# A nanobody against subunit C of an archaeal ATP synthase

The target is subunit C (atpC) of the A-type ATP synthase of Archaeoglobus fulgidus. The site is built mostly from helices, with adjoining loops, and mixes charged and nonpolar side chains.

Target sequence: MITMIYKGNRAAWAYIVARTKVMKSRLLKPEDFRKLLNMEFDEIVRYIGETEYKKEIDELGYKFTGPRLLDHALYANLARTYRKLIEVSFGASKFLIMKYLEKWDVWNIINIIRGKMANVQPEVVDDILVPAGERDMDFWKTLLVKDIEEIVKSFEGTPYYEPLSKIGSEDMSKIEDGLYKVYYRELLKLNPSDFAMKLFLDFIKMEIDIRNVKTLLRLKAEDATPDEIMECTIPGGYELTEEELRKLAAMPIDEMIKALEGYWFWNDVQIEGKEVAAVEIEFDKVWIKTISKRASNYPLSILPVLQYIVLKKVEVDNLRVLGWGKYYGLPSEEIERQMVIL

Starting nanobody: QVQLQESGGGLVQAGGSLRLSCTTSGLTEKTYVFSWFRQAPGEEREFVGVINPSGGRTYYADSVKGRFTISRDNAKNTFYLQMNSLKTEDTAVYYCAAKKVYGWFTSPLEYEYWGQGTQVTVSS

This is the structural model for those sequences.
Amino acid sequence: MITMIYKGNRAAWAYIVARTKVMKSRLLKPEDFRKLLNMEFDEIVRYIGETEYKKEIDELGYKFTGPRLLDHALYANLARTYRKLIEVSFGASKFLIMKYLEKWDVWNIINIIRGKMANVQPEVVDDILVPAGERDMDFWKTLLVKDIEEIVKSFEGTPYYEPLSKIGSEDMSKIEDGLYKVYYRELLKLNPSDFAMKLFLDFIKMEIDIRNVKTLLRLKAEDATPDEIMECTIPGGYELTEEELRKLAAMPIDEMIKALEGYWFWNDVQIEGKEVAAVEIEFDKVWIKTISKRASNYPLSILPVLQYIVLKKVEVDNLRVLGWGKYYGLPSEEIERQMVIL
Amino acid sequence: QVQLQESGGGLVQAGGSLRLSCTTSGLTEKTYVFSWFRQAPGEEREFVGVINPSGGRTYYADSVKGRFTISRDNAKNTFYLQMNSLKTEDTAVYYCAAKKVYGWFTSPLEYEYWGQGTQVTVSS
Repeated sequence: MITMIYKGNRAAWAYIVARTKVMKSRLLKPEDFRKLLNMEFDEIVRYIGETEYKKEIDELGYKFTGPRLLDHALYANLARTYRKLIEVSFGASKFLIMKYLEKWDVWNIINIIRGKMANVQPEVVDDILVPAGERDMDFWKTLLVKDIEEIVKSFEGTPYYEPLSKIGSEDMSKIEDGLYKVYYRELLKLNPSDFAMKLFLDFIKMEIDIRNVKTLLRLKAEDATPDEIMECTIPGGYELTEEELRKLAAMPIDEMIKALEGYWFWNDVQIEGKEVAAVEIEFDKVWIKTISKRASNYPLSILPVLQYIVLKKVEVDNLRVLGWGKYYGLPSEEIERQMVIL
Repeated sequence: QVQLQESGGGLVQAGGSLRLSCTTSGLTEKTYVFSWFRQAPGEEREFVGVINPSGGRTYYADSVKGRFTISRDNAKNTFYLQMNSLKTEDTAVYYCAAKKVYGWFTSPLEYEYWGQGTQVTVSS
């Protein structure tokens, strides 16, 4: 008789899922975004100052105003939220949460380097850093004062050194793609030794599919060659294998779109007749619907936690789009087209 | 692949005018916001102005508002910066840039693609 030890793992997951459920209850709802779309910028800042973002708005309001207050508060709240999630996790859940959130180290590297290349003031870069990955804010602040060569040296002995070592010899967009390729490659090396790891790895592979289908559609709309498209995609998708991507990249865009109907990410949404930009937003919606359904099917697992991590990022992105759209006086319908609201 | 190429820079006297062009390839108008930035030696790269994907809206930095105009020619995949009443402080390398989503139009951190730049020199 095979003894299943999953029961102990289920009890461990119950705790983090319960904590995550409380955090998820504080997310803004679609009706909140409908109200926000009818507000002016200053009203929006005041409205979110009475939500989960109150701490950051109150704390930063003495130092910053306008768009800088909003951006710094949103990213600081995101970082605090993710650090809280790590803090209340343990064992397998903590390991997986920390591995997933390591993507924020990539985010911080990219933005620090972009800032150096554009000679942006360090405090402006600081506003958008998210110290939610392996490294803390003190580490990131030391990089803000270093030149690019010193920054690259700070990553010697890590997998991220290889793409970073090519700065100056390759386009920055290829360096950035390389960093995300390293992040996903290292995640995909994790051994699917138990059910929790299998659910995590399937989630990562499906996330790669979503990222790759958006890349495929964007580059086809830009008349990129199949080789150029393949260079920009991330290996290791769930259904969009390297072989599948090569076939799709070689098709005329109309034929490719029809072929995409056979994949998991087309299951819940009909995107017939839409422009490419609208299709990308629809894939973001498909991703949210899919991770929510899978979290429902496996409620005592990593999936509800990963769902929350994604939903929180989507909320911050929506608030950013809303805030600077309103600050620049864009029509509400134009702003809404760039948001992901279910 | 994706490329942005500026042209039209040069030397001009204060009070004069100049028109810069940015030719795009590999980008669709529907997915990208296009901006002009400028950078003097040793200075921070500074936002000049932006045109949205539909072409109906523009925004300008206060330092150039009323003097500079951004326009587009959809048939040629080209964006223009018309610079009038030029001042010596307008001397800089001018860059065109593109980003995929709406964001802080004034932050160079938001822009994925950049041209190589074209020099504008305004003499007194």

All structures and binding effects described here are computed, not measured. Numbering runs sequentially along each chain and follows no antibody scheme. Each round edits the current lead, the best design so far.

## The far end of CDR3

The first round, Glu110Phe, replaces a binder glutamate that forms a salt bridge with target Arg320. Predicted affinity is far lower than that of the starting design. The variant cannot be placed reliably on the target, but losing the charge pair is a plausible cause.

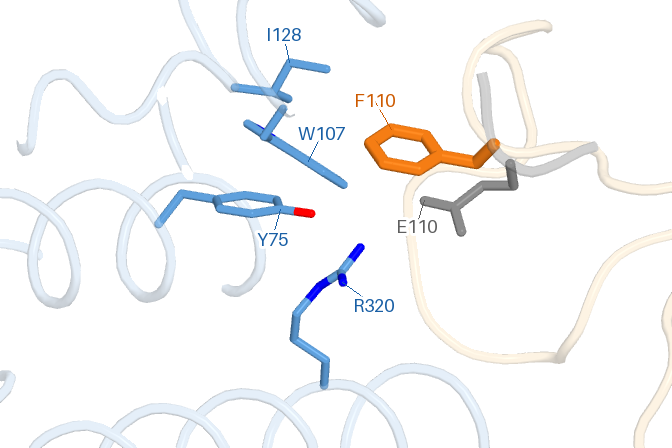
Glu110Phe with target Tyr75, Trp107, Ile128 and Arg320, showing the old side chain in gray, the new one in orange and target residues in blue. These views use one predicted model apiece and draw its polar contacts as dashes; a bond that most other predictions lack is treated as absent in the text.

Glu110Asp shortens the same partner of target Arg320. The computed change in binding is a decrease. Again no dependable structure emerges, though the result suggests that glutamate's reach matters along with its charge.

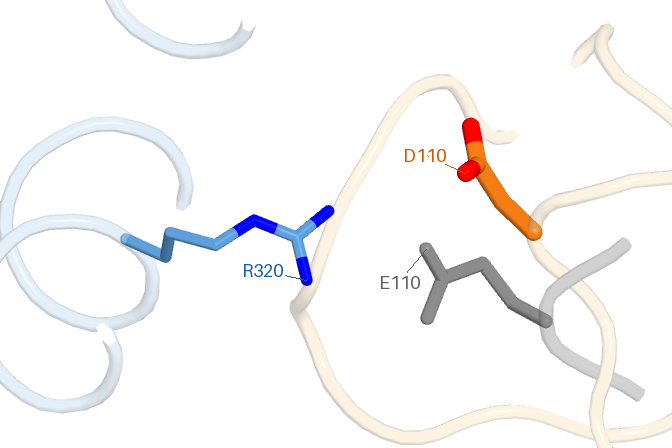
Glu110Asp with target Arg320.

Ser107Lys changes a serine that has no persistent contact with the target. So edited, the binder is expected to bind much less strongly. Its placement is uncertain, and no contacts explain the loss.

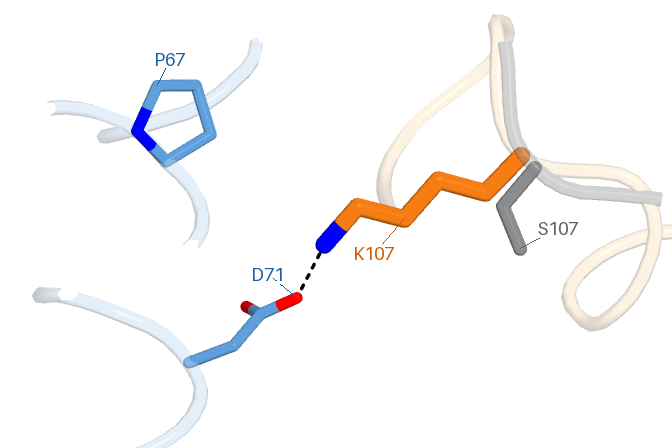
Ser107Lys with target Pro67 and Asp71.

Leu109Thr alters a leucine that rests against target Val120, Val125 and Ile128, its backbone hydrogen-bonded to Arg114. Modelled affinity falls far below that of the current lead, still the starting design. No clear binding arrangement is found; a small, polar threonine probably covers this nonpolar patch poorly.

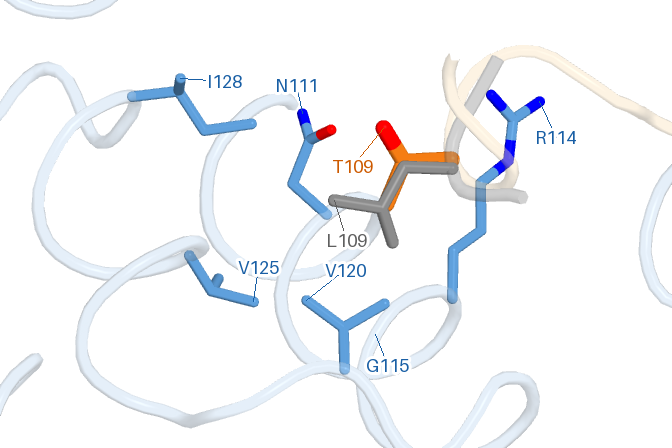
Leu109Thr with target Asn111, Arg114, Gly115, Val120, Val125 and Ile128.

## Around target Arg218

Lys100Tyr/Glu112Asp changes a lysine lying against the like-charged target Arg218 and a glutamate with no regular target partner. The pair is predicted to be a large improvement and becomes the current lead.

Tyr100 touches target Arg218, Val276 and Glu280, hydrogen-bonding to the last, while Asp112 forms a salt bridge with target Arg114. The binder shifts, gaining a hydrogen bond from its Tyr32 to target Arg218 and giving up some contacts with target Trp324 and Tyr328. Relief of repulsion and the new charge pair may both help, but neither swap is tested alone.

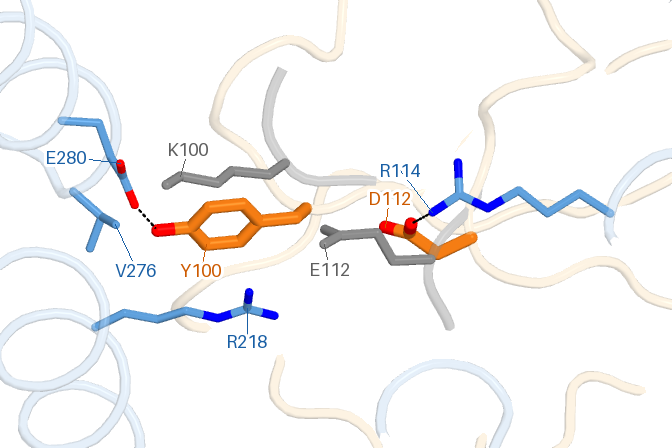
Lys100Tyr/Glu112Asp with target Arg114, Arg218, Val276 and Glu280.

In CDR1, Tyr32Asn replaces the tyrosine now bonded to target Arg218. The variant's computed affinity is much lower than the current lead's. Asn32 hydrogen-bonds to target Glu222 instead, and the binder moves, losing salt bridges from its Lys30 and Glu44 to target Asp223 and Arg68, respectively. The longer tyrosine may help hold the binder's orientation.

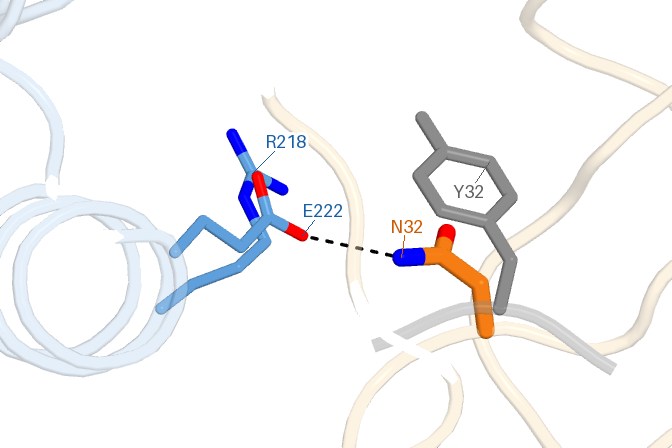
Tyr32Asn with target Arg218 and Glu222.

## The target's C-terminal surface

Gly103Arg adds a side chain where CDR3 offers only a backbone hydrogen bond to target Gln338. The predicted effect is an increase in binding, and the swap is carried forward. Arg103 keeps that bond, forms a salt bridge with target Asp317, lies against Val321 and Gln338, and hydrogen-bonds to the Gln338 backbone. The gain probably comes from giving the aspartate a positive partner.

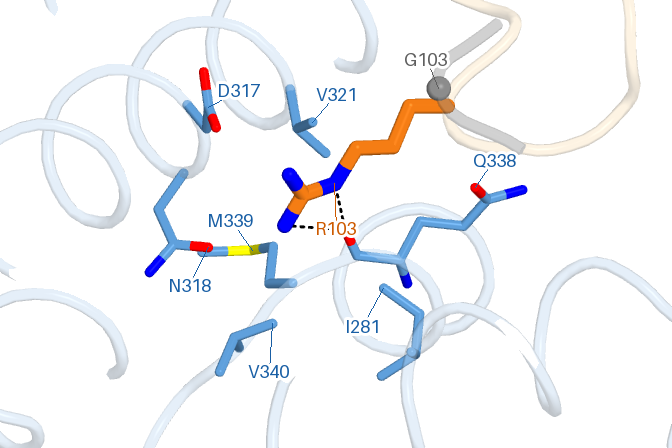
Gly103Arg with target Ile281, Asp317, Asn318, Val321, Gln338, Met339 and Val340.

Phe105Lys replaces a ring nestled among target Val321, Trp324, Gly325, Tyr328, Leu330, Ile335 and Gln338. With this swap, the nanobody is expected to bind far more weakly. Lys105 only grazes target Val321, and the binder shifts. This largely nonpolar pocket presumably cannot repay the cost of stripping water from a charged amine.

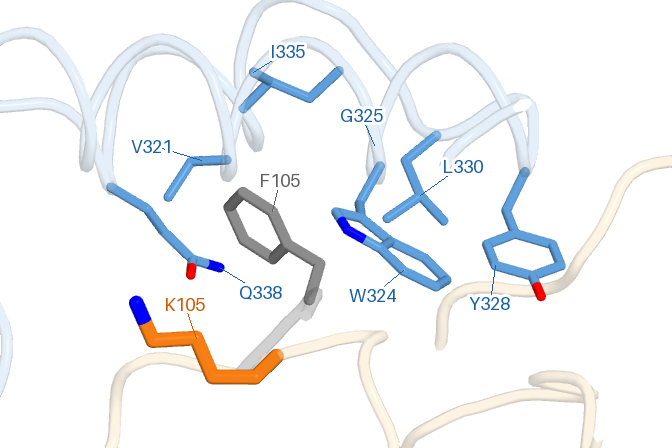
Phe105Lys with target Val321, Trp324, Gly325, Tyr328, Leu330, Ile335 and Gln338.

In CDR2, Tyr59Trp enlarges a ring that lies on target Leu330, Pro331 and Glu334. Modelled affinity stands about level with that of the current lead, which keeps its tyrosine. Tryptophan touches the same residues, so either ring seems to cover this surface adequately.

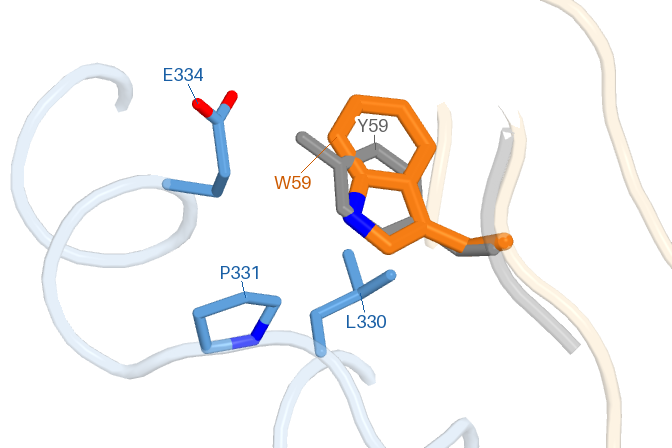
Tyr59Trp with target Leu330, Pro331 and Glu334.

Back in CDR3, Trp104Gln removes an indole that leans on target Tyr328 and Leu330. The swap is a predicted setback. Gln104 turns to target Gln338, touching it and making a backbone hydrogen bond, while binder Arg103 loses its salt bridge to target Asp317. The indole may both cover nonpolar surface and position its neighbor.

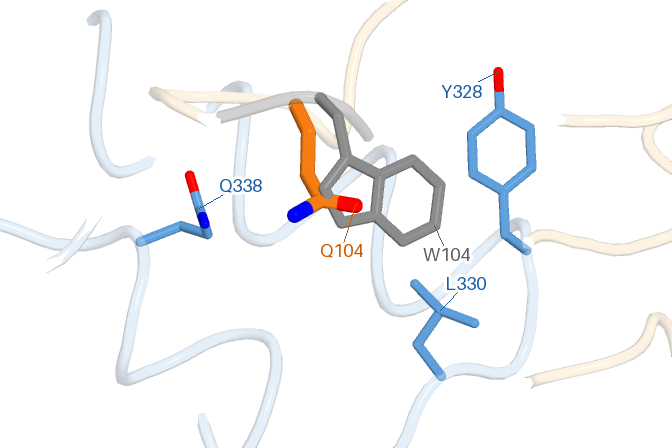
Trp104Gln with target Tyr328, Leu330 and Gln338.

Phe105Ile puts a branched aliphatic side chain in place of the ring in the pocket around target Val321, Trp324 and Leu330. Predicted affinity is higher, and this variant becomes the current lead.

Ile105 keeps most of the pocket contacts, leaves target Gly325 and Tyr328, and adds contact with Glu334 and a backbone hydrogen bond to Gln338. Binder Val101 and Arg103 lose their backbone bonds to that glutamine, while framework Phe47 reaches target Leu330. Taken with the lysine result, this suggests that the pocket needs a nonpolar occupant, and that a compact one lets the loop settle better.

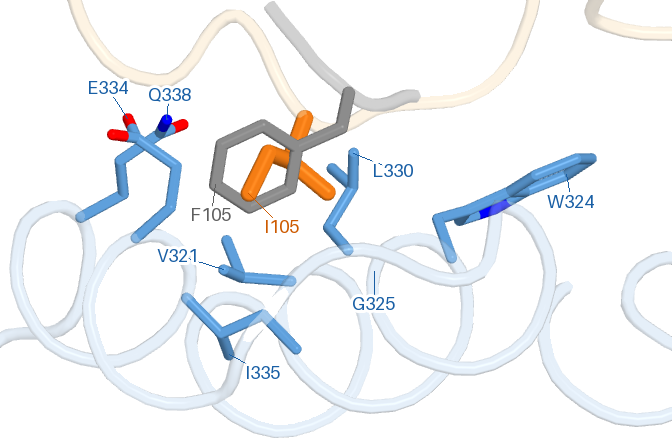
Phe105Ile with target Val321, Trp324, Gly325, Leu330, Glu334, Ile335 and Gln338.

Arg103Lys exchanges the cation paired with target Asp317. The computed change in binding is essentially none, and arginine stays. Lys103 keeps the salt bridge and touches target Ile281, suggesting that positive charge matters more here than the group carrying it.

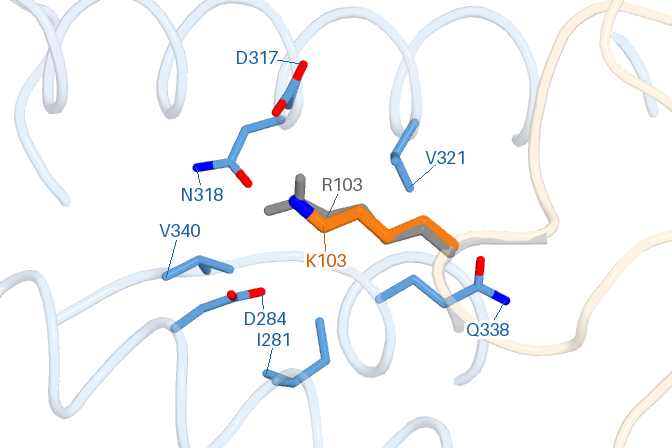
Arg103Lys with target Ile281, Asp284, Asp317, Asn318, Val321, Gln338 and Val340.

## The flanks of the pocket

Tyr100Glu/Thr106Leu changes two CDR3 residues. The tyrosine touches target Arg218 and hydrogen-bonds to Glu280, and the threonine makes a backbone hydrogen bond to target Tyr328. Edited this way, the binder is expected to bind less strongly.

Glu100 gains a salt bridge to target Arg218, and Leu106 meets target Trp324, Tyr328 and Leu330. However, binder Lys30 and Arg103 lose their salt bridges. Those losses may outweigh the local gains, though neither swap can be blamed separately.

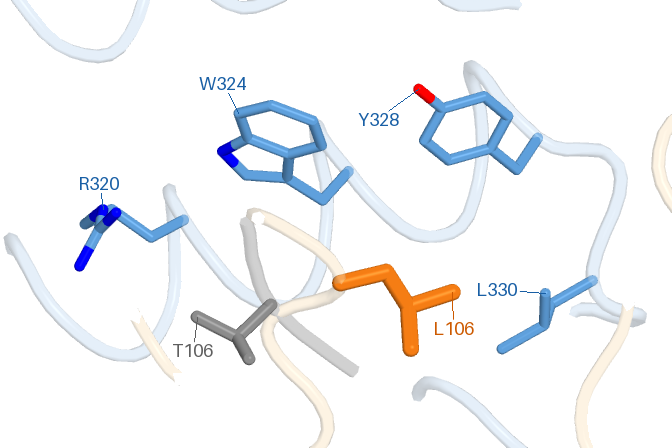
Thr106Leu with target Arg320, Trp324, Tyr328 and Leu330.

Lys30Arg/Leu109Trp alters a CDR1 lysine paired with target Asp223 and the leucine now resting on target Val120 and Val124. Predicted affinity stands roughly level with that of the current lead, so neither swap is kept.

Arg30 retains the salt bridge and hydrogen-bonds to the backbone of target Ala221. Trp109 extends the leucine's footprint to target Asn111, Val125 and Ile128. Both swaps preserve their position's basic chemistry, which may explain the tolerance, but the extra contacts bring no evident net gain.

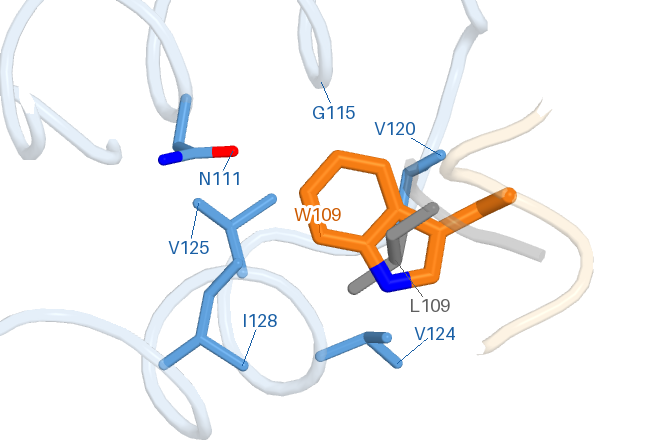
Leu109Trp with target Asn111, Gly115, Val120, Val124, Val125 and Ile128.

## The interface as a whole

The best design overall carries Lys100Tyr/Gly103Arg/Phe105Ile/Glu112Asp. It is predicted to bind far better than the start, and its interface is modelled with confidence.

Final nanobody: QVQLQESGGGLVQAGGSLRLSCTTSGLTEKTYVFSWFRQAPGEEREFVGVINPSGGRTYYADSVKGRFTISRDNAKNTFYLQMNSLKTEDTAVYYCAAKYVYRWITSPLEYDYWGQGTQVTVSS

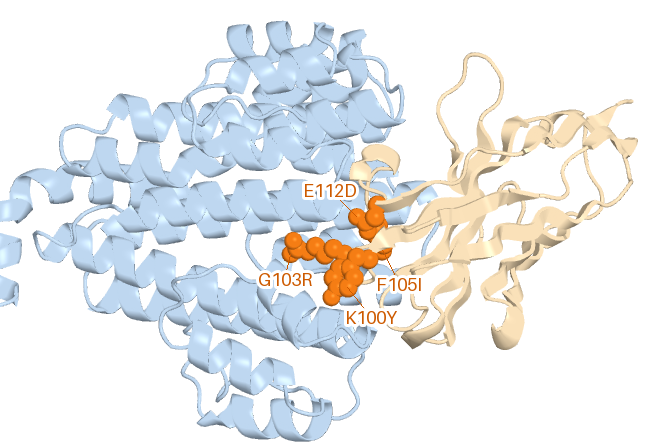
The final complex, with the target in pale blue, the binder in pale orange and side chains that differ from the start as orange spheres.

The predictions favor an interface carried mainly by CDR3, with a nonpolar center flanked by charge pairs. On the binder, they prefer isoleucine at 105, tryptophan at 104 and a sizable nonpolar residue at 109. They also favor arginine or lysine at 103 opposite target Asp317, and glutamate at 110 opposite target Arg320. Binder Tyr100 and Asp112 are favored as a pair, with support from Tyr32, while position 59 accepts tyrosine or tryptophan.

The same predictions argue against lysine at binder positions 105 and 107, smaller polar replacements at 32, 104 and 109, shortening or removing the acid at 110, and combining Glu100 with Leu106. A new contact has to be weighed against those lost elsewhere in the interface.